# A nanobody interface with a ThiamineS protein

The target was a ThiamineS protein from Desulfovibrionaceae: MKITLLCYATFAVKSPENSEAYPISEGETVTDVLERVGIPIDEVKIVFINGKSSKFDAVLQDGDRVGVFPAVGGG

The starting binder was a nanobody (VHH): ELQLVESGGGLVQAGGSLTVSCAASGDTSGILAMGWSRQAPGKERELVAEIFKDGSTDYADTVKGRFTISRDNAKNTLYLQMNSLKPEDTAMYYCAAYAAVDRRYRQHWGQGTQVTVSG

Computed backbone of the complex, before any changes:
């Protein structure tokens, strides 16, 4: 199973080389992927799955487009 | 191609208010977020405010309670309402859009509009 992972703004430096077809296992969540690529959950403002805002515990499907945006400012 | 054009900058007295606008044209369908950044002379550009496709917003601590970001989807226009302006808010204000196009991250910037706060 593979997803497209889009790491925005300051997260761009954490984007994996295979982000356009990033491998996942069945049952993996947004949280699982973010931990694997080294993006701290507490620094994330919003996640999009296929253009719709989504929860960190959302289970990913083959072909999903996942966008991750950092929080603005301070922290 | 997506284009962003800022307007509405100017000179305003401290304590005053000003609204800057950003007109978006071209293909706006892939936009997930838009925002405002500013750059004061001799300083790095800093993100000030963002608005996401779902309508949620985020602000830098230095502007919370004074600035409001909004978007008029019918006009494809992003706004930043700036109240209680301080001389420290003097900067070039840039509009940005963040899109997911052809499975890739895309970031677009306008040319900027100058805001000068005196007094």
């Amino acid at each position: 199973m593979k997803i497209t992972l889009l790491c925005y703004a300051t997260f761009a430096v954490k984007s994996p080389e295979n982000s356009e077809a990033y491998p996942i296992s069945e049952g993996e969540t947004v949280t699982d992927v973010l931990e694997r690529v080294g993006i701290p959950i507490d620094e994330v403002k919003i996640v999009f799955i296929n253009g719709k805002s989504s929860k960190f515990d959302a289970v990913l499907q083959d072909g999903d487009r996942v966008g991750v945006f950092p929080a603005v400012g301070g922290g | 191609e997506l284009q962003l054009v800022e307007s509405g900058g100017g000179l305003v007295q401290a304590g005053g208010s000003l609204t800057v606008s950003c007109a978006a044209s071209g293909d706006t369908s892939g936009i997930l977020a838009m925002g405002w950044s500013r750059q004061a002379p001799g300083k790095e550009r800093e993100l000030v405010a963002e608005i996401f496709k779902d309508g949620s917003t985020d602000y830098a601590d230095t502007v919370k309670g004074r600035f409001t970001i909004s978007r008029d989807n019918a006009k494809n226009t992003l706004y930043l309402q700036m109240n209680s302006l301080k001389p420290e808010d003097t900067a070039m204000y840039y509009c940005a859009a963040y899109a997911a196009v052809d499975r890739r991250y895309r970031q677009h910037w306008g040319q900027g509009t100058q805001v000068t706060v005196s007094g």

## The binding site

The site lay mostly on the target's strands, where Y8, F48 and F69 formed an aromatic patch met by all three of the nanobody's binding loops (CDRs). On one flank, CDR2 reached target K45 and V72. On the other, CDR3 approached the target's charged E20 and R65.

Residues are numbered sequentially along each chain, without an antibody numbering scheme. All structures were predicted, and each binding outcome was computed from the modelled interface, not measured. Each round compared a variant with the reference, the best design so far, which was initially the starting nanobody.

## The aromatic patch and its flanks

Round 1 tested A33→I/A99→M/A100→I in the binder. A33 had rested against target F69, while A99 and A100 had made backbone hydrogen bonds to target Y8 and R65, respectively. The combination was predicted to be strongly deleterious and was set aside. No reliable binding pose emerged. The larger side chains may have crowded a close-fitting surface, although no one change could be blamed.

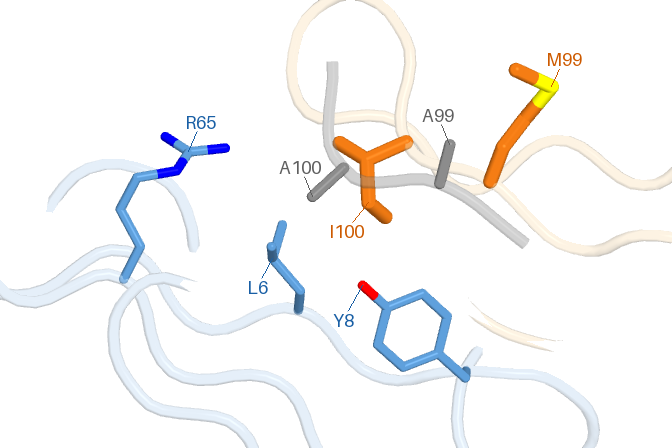
Binder changes A100→I and A99→M beside target L6, Y8 and R65, with old side chains in gray, new ones in orange and target residues in blue. Only one of the repeated predictions is pictured each time, with dashes for its possible hydrogen bonds; the discussion ignores those that don't recur across predictions.

Round 2 made the single change K53→S, shortening a CDR2 lysine that had lain against target F48. It was predicted to be neutral, so the reference kept its lysine. The serine only grazed target F48 and G51, while binder L32 gained contact with G51. Neither the length nor the charge of lysine seemed essential here.

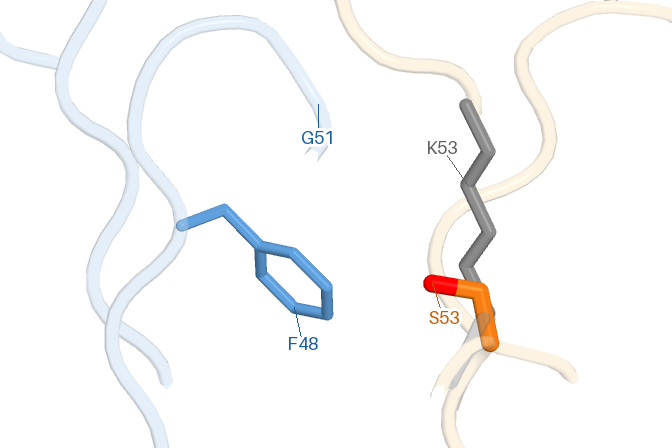
Binder change K53→S with target F48 and G51.

In round 3, the binder received L32→W/R103→N/R104→L. L32 had touched target Y8, F48 and F69; R103 had hydrogen-bonded to the backbone of target E20, and R104 had formed a salt bridge with that glutamate. This set was predicted to be deleterious and was not kept. The variant could not be placed with confidence. Crowding by tryptophan, loss of the arginine contacts, or both could have been responsible.

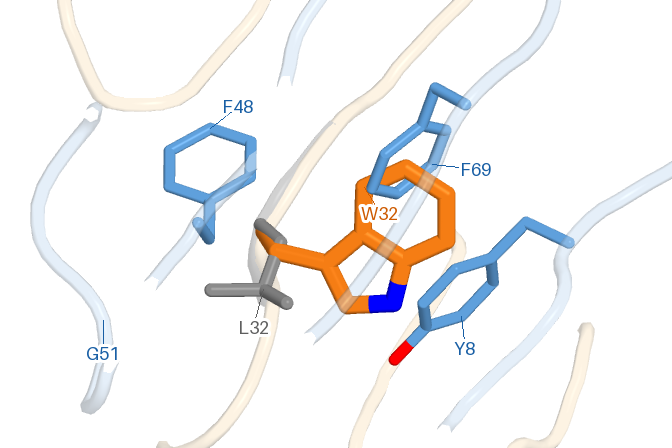
Binder change L32→W, laid onto the reference pose, with target Y8, F48, G51 and F69.

Round 4 combined A33→W/D58→H/R103→E. Binder A33 had contacted target F69, and R103 the backbone of target E20. Binder D58 had fitted against target K45 and V72 and hydrogen-bonded to the V72 backbone. Predicted to be strongly deleterious, the changes were dropped. With no dependable pose, the possible causes included excess bulk at 33, a lost hydrogen bond at 58, and repulsion between the new glutamate and target E20.

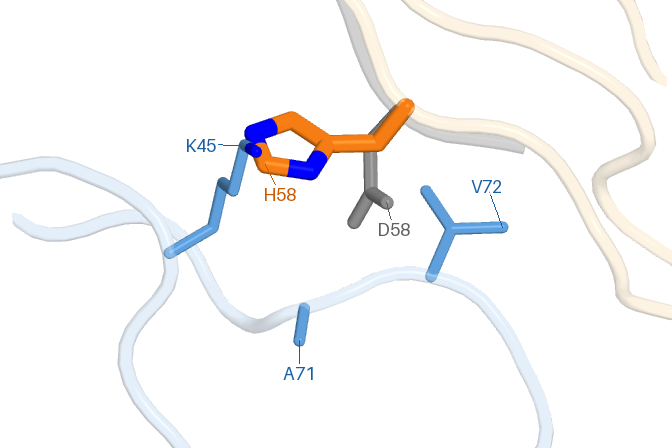
Binder change D58→H, superimposed on the reference pose, with target K45, A71 and V72.

## CDR1 and CDR2 along target F48 and V72

Round 5 examined D58→G alone, removing the binder side chain that had met target K45 and V72. The change was predicted to be strongly deleterious, and aspartate stayed. The modelled complex was uncertain. Glycine presumably gave up both the packing and a favorable negative charge near target K45, and it may also have loosened CDR2.

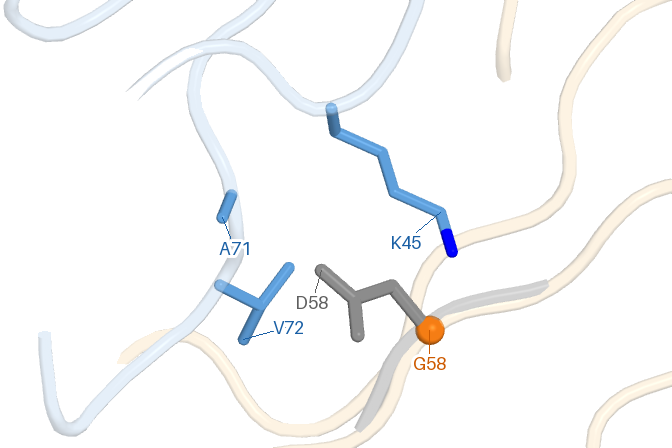
Binder change D58→G, laid onto the reference pose, with target K45, A71 and V72.

With K53→Y, round 6 returned to the binder lysine beside target F48. Tyrosine was predicted to be strongly deleterious and was rejected. It yielded no trustworthy pose. Because serine had been tolerated, the trouble probably came from fitting a large, rigid ring into this space more than from losing lysine.

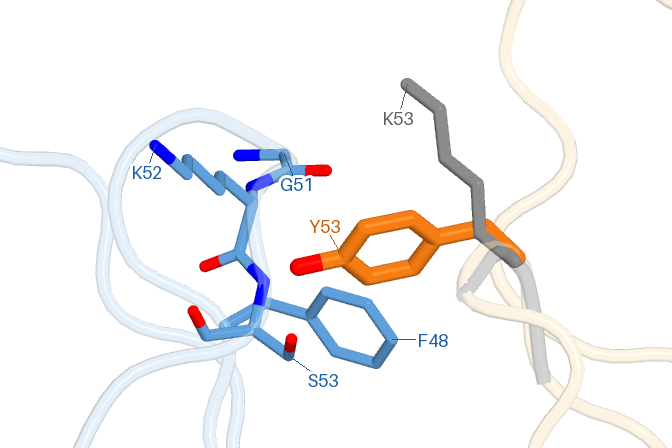
Binder change K53→Y, overlaid on the reference pose, with target F48, G51, K52 and S53.

Round 7 introduced E50→S at a CDR2 glutamate that had leaned on target V72. This was predicted to be deleterious, leaving the reference unchanged. The new contacts could not be assigned reliably. A glutamate can pack through its methylene groups, and serine was perhaps too short to reach the valine in the same way.

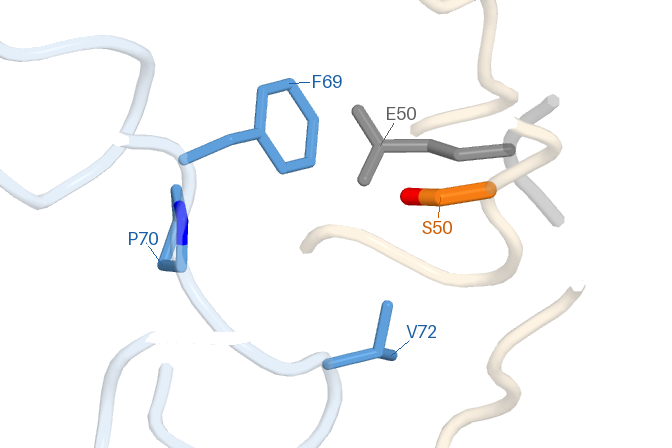
Binder change E50→S with target F69, P70 and V72.

The changes in round 8 were E50→F/F52→Q/R104→Y. Binder E50 had touched target V72, F52 had nestled among target K45, I46, F48 and F69, and R104 had paired with target E20. Together they were predicted to be strongly deleterious and were discarded. No convincing pose was obtained. Placing polar glutamine in a largely hydrophobic cluster was a plausible cost, but its effect could not be separated from the others.

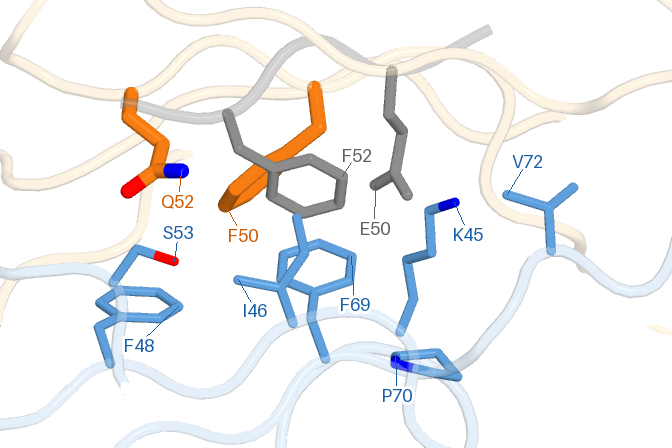
Binder changes F52→Q and E50→F with target K45, I46, F48, S53, F69, P70 and V72.

Round 9 tested L32→T, altering the CDR1 leucine that had spanned target Y8, F48 and F69. This change alone was predicted to be strongly deleterious, so leucine remained. The binder had no well-defined position on the target. Threonine, being shorter, more polar and branched close to the backbone, probably covered the aromatic rings poorly.

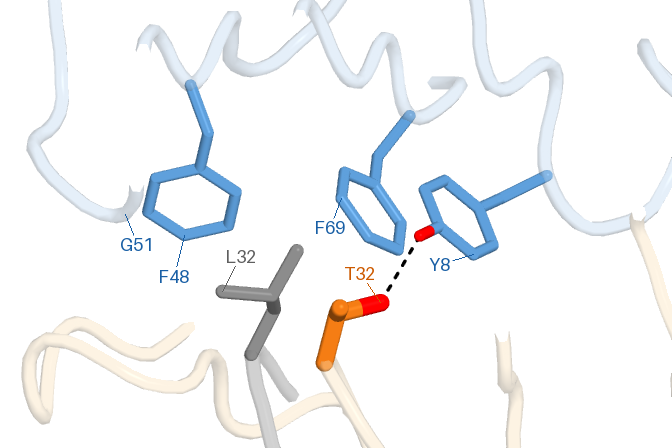
Binder change L32→T with target Y8, F48, G51 and F69.

## CDR3 near target E20 and R65

Round 10 brought together D58→G/A99→K/R103→E. These binder residues had contacted target K45 and V72, target Y8, and the backbone of target E20, respectively. The set was predicted to be strongly deleterious and was not carried forward. The pose was again unresolved. D58→G had been very costly by itself, so the result said little about the two CDR3 changes.

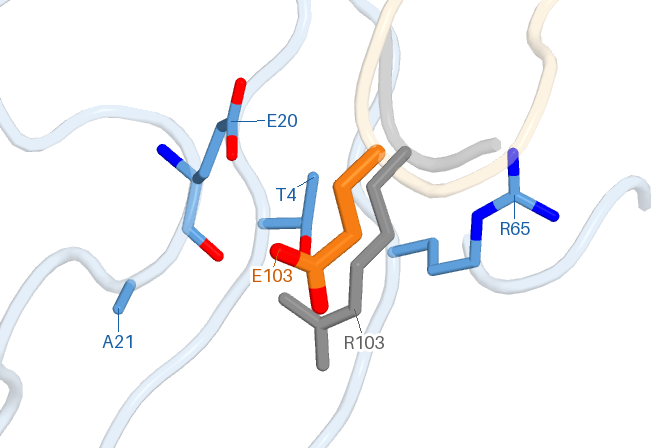
Binder change R103→E, laid onto the reference pose, with target T4, E20, A21 and R65.

In round 11, V101→A trimmed a CDR3 valine that had only brushed target R65. The change was predicted to be beneficial, and the variant became the reference. Alanine made glancing contact with target L6 and R65, while binder D54 lost its hydrogen bond to target S53. These contacts did not explain the gain, though a smaller residue may have let the loop settle more easily.

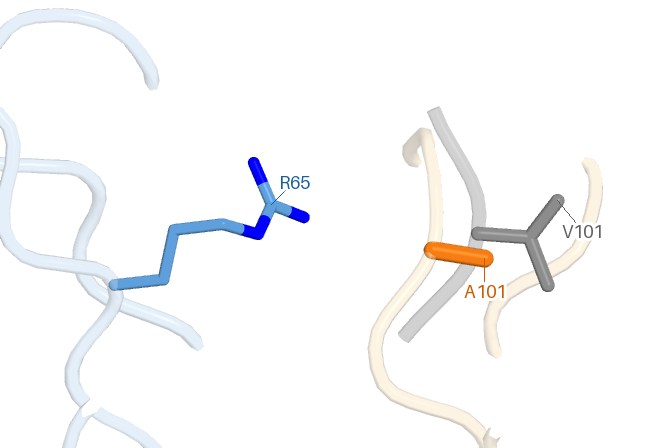
Binder change V101→A with target R65.

Round 12 altered the neighboring position with A100→D. In the new reference, this alanine had made only light contact with target Y8 and R65. Aspartate was predicted to be strongly beneficial and joined A101 in the reference. It lay against target R65 and formed a salt bridge with it. The likely reason was charge complementarity, with a short acidic side chain meeting the arginine's positive guanidinium group.

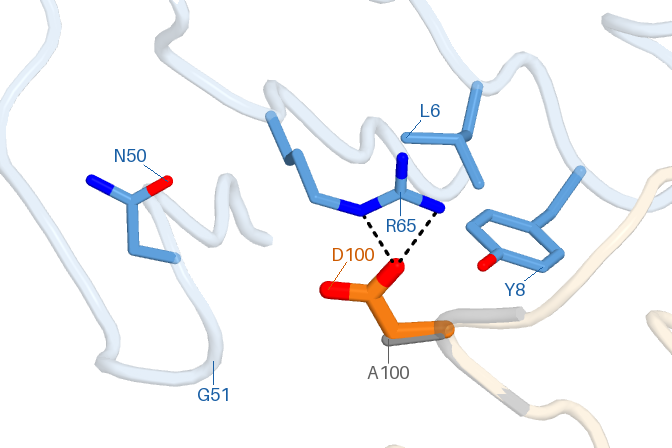
Binder change A100→D with target L6, Y8, N50, G51 and R65.

## The CDR2 flank and the surface around target Y8

Round 13 tried K53→H. By then, the binder lysine both touched target F48 and hydrogen-bonded to the backbone of target G51. Histidine was predicted to be deleterious and was not adopted. It preserved the F48 contact but lacked the hydrogen bond. That loss may have mattered, yet serine's earlier neutrality suggested that an awkwardly fitting ring, as with tyrosine, was also involved.

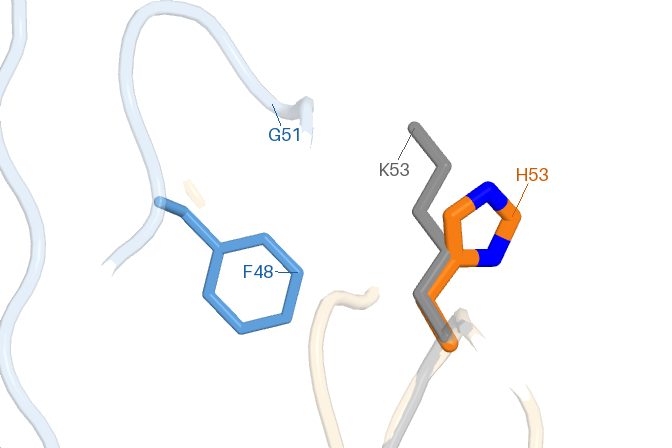
Binder change K53→H with target F48 and G51.

Round 14 applied D58→R to the binder aspartate that still adjoined target K45 and hydrogen-bonded to the backbone of target V72. The charge reversal was predicted to be strongly deleterious, and the reference stood. No credible pose remained. Arginine may have repelled target K45, but the similar outcome with glycine pointed to the loss of aspartate itself as a major cost.

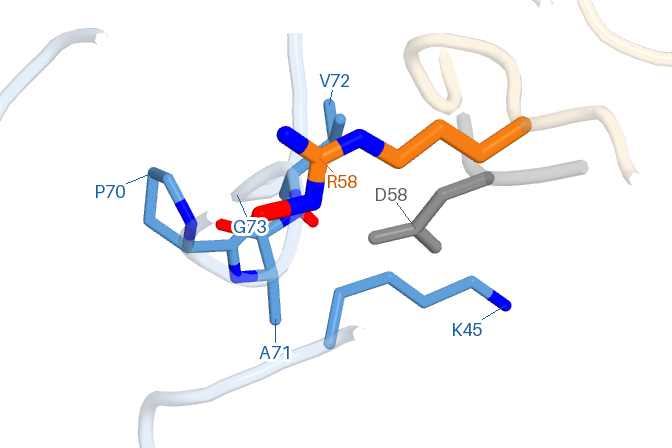
Binder change D58→R with target K45, P70, A71, V72 and G73.

Round 15 combined K53→I/Y98→F/A99→R. Binder K53 had engaged target F48 and G51, Y98 had rested on target Y8 and F69, and A99 had made a backbone hydrogen bond to target Y8. The combination was predicted to be strongly deleterious and was set aside.

Binder I53 still met target F48, but F98 kept only the contact with target F69, and R99 found no stable partner. Elsewhere, binder D100 stopped packing against target R65, and binder R106 lost its contact with target L6 and its salt bridge to target E20. The spread of losses suggested that CDR3 had shifted, perhaps to accommodate arginine, although that change was never tested alone.

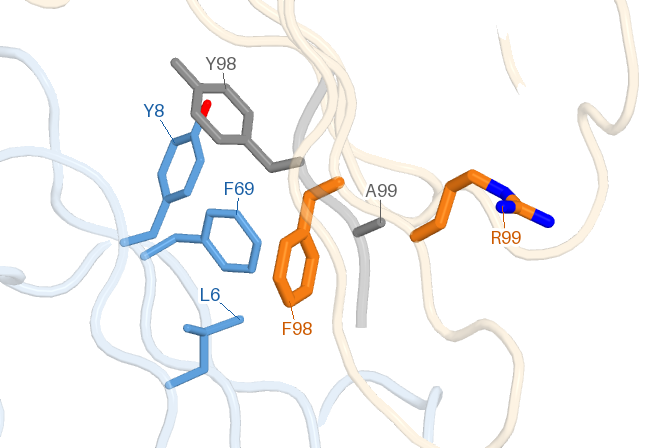
Binder changes Y98→F and A99→R with target L6, Y8 and F69.

Round 16 tested Y98→W/Y105→Q/Q107→E. Of these CDR3 residues, only Y98 had made consistent contact in the reference, against target Y8 and F69. The set was predicted to be beneficial, and all three changes entered the reference. W98 retained both aromatic partners, while Q105 and E107 made no lasting contact. The broader indole ring may have covered the patch better, but indirect effects of the other two changes could not be excluded.

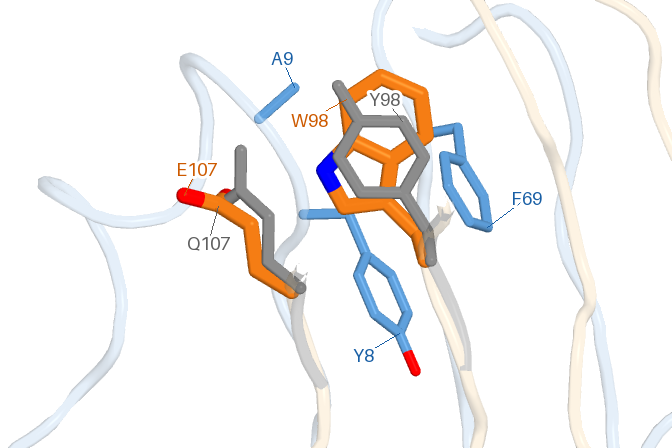
Binder changes Y98→W and Q107→E with target Y8, A9 and F69.

In round 17, the binder received F52→P/Y59→D/A101→S. F52 had sat among target K45, I46, F48 and F69, whereas Y59 had merely skimmed target V72, and A101 target L6 and R65. These changes were predicted to be strongly deleterious and were dropped. The complex could not be modelled with confidence. Proline removed a well-packed ring and may have distorted CDR2, making it the likeliest cause, though an unproven one.

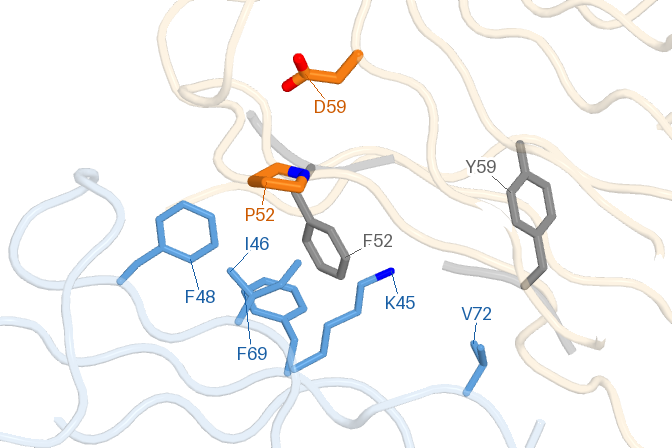
Binder changes F52→P and Y59→D with target K45, I46, F48, F69 and V72.

Round 18 introduced Y59→L/A101→W/R106→V. Binder Y59 had lightly touched target V72, as A101 had target L6 and R65. Binder R106 had lain against target L6 and formed a salt bridge with target E20, while sitting near the like charge of target R65. The set was predicted to be strongly deleterious and was not kept.

Binder L59 and W101 only grazed target V72 and R65, respectively, and V106 met target Y8. Binder R103 also lost a hydrogen bond to target S19. The missing salt bridge and added bulk at 101 may have outweighed any relief of charge repulsion.

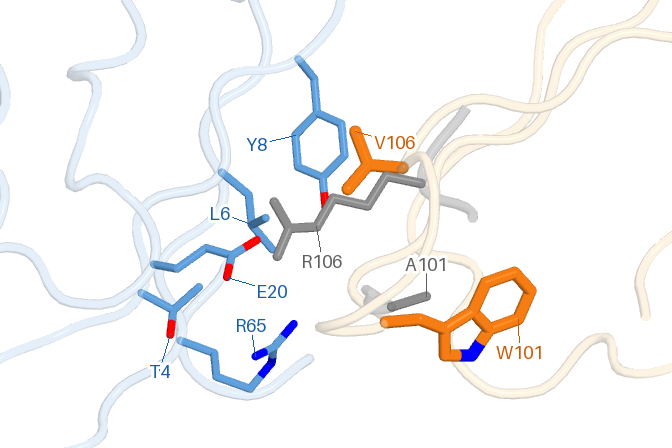
Binder changes R106→V and A101→W with target T4, L6, Y8, E20 and R65.

## The whole interface

The best design overall was the variant from round 16: ELQLVESGGGLVQAGGSLTVSCAASGDTSGILAMGWSRQAPGKERELVAEIFKDGSTDYADTVKGRFTISRDNAKNTLYLQMNSLKPEDTAMYYCAAWADADRRQREHWGQGTQVTVSG

It carried Y98→W/A100→D/V101→A/Y105→Q/Q107→E, all in CDR3. Together these changes were predicted to be strongly beneficial relative to the start, and the interface was modelled with confidence.

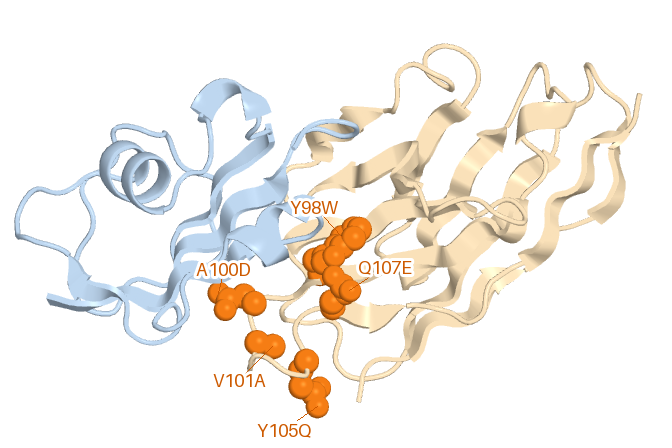
The final complex, with the target in pale blue, the binder in pale orange and side chains that differ from the start as orange spheres.

The predictions favored hydrophobic cover for target Y8, F48 and F69, supplied by binder L32, A33, F52 and an aromatic residue at 98, where tryptophan belonged to a beneficial set. Beside target K45 and V72, they favored keeping binder D58, with E50 also reaching the valine. On the other flank, the clearest gain came from aspartate at binder position 100, opposite target R65, and alanine was preferred to valine at 101. Binder R103 and R106 paired with target E20 in the final model, although neither was varied alone.

The predictions disfavored threonine at binder position 32, serine at 50, a ring at 53 and replacement of D58. Enlarging binder A33 or A99 and replacing F52 also appeared risky, though only on the evidence of combined changes. In these models, the target was best matched by close nonpolar packing over its aromatic center and complementary charges on either side.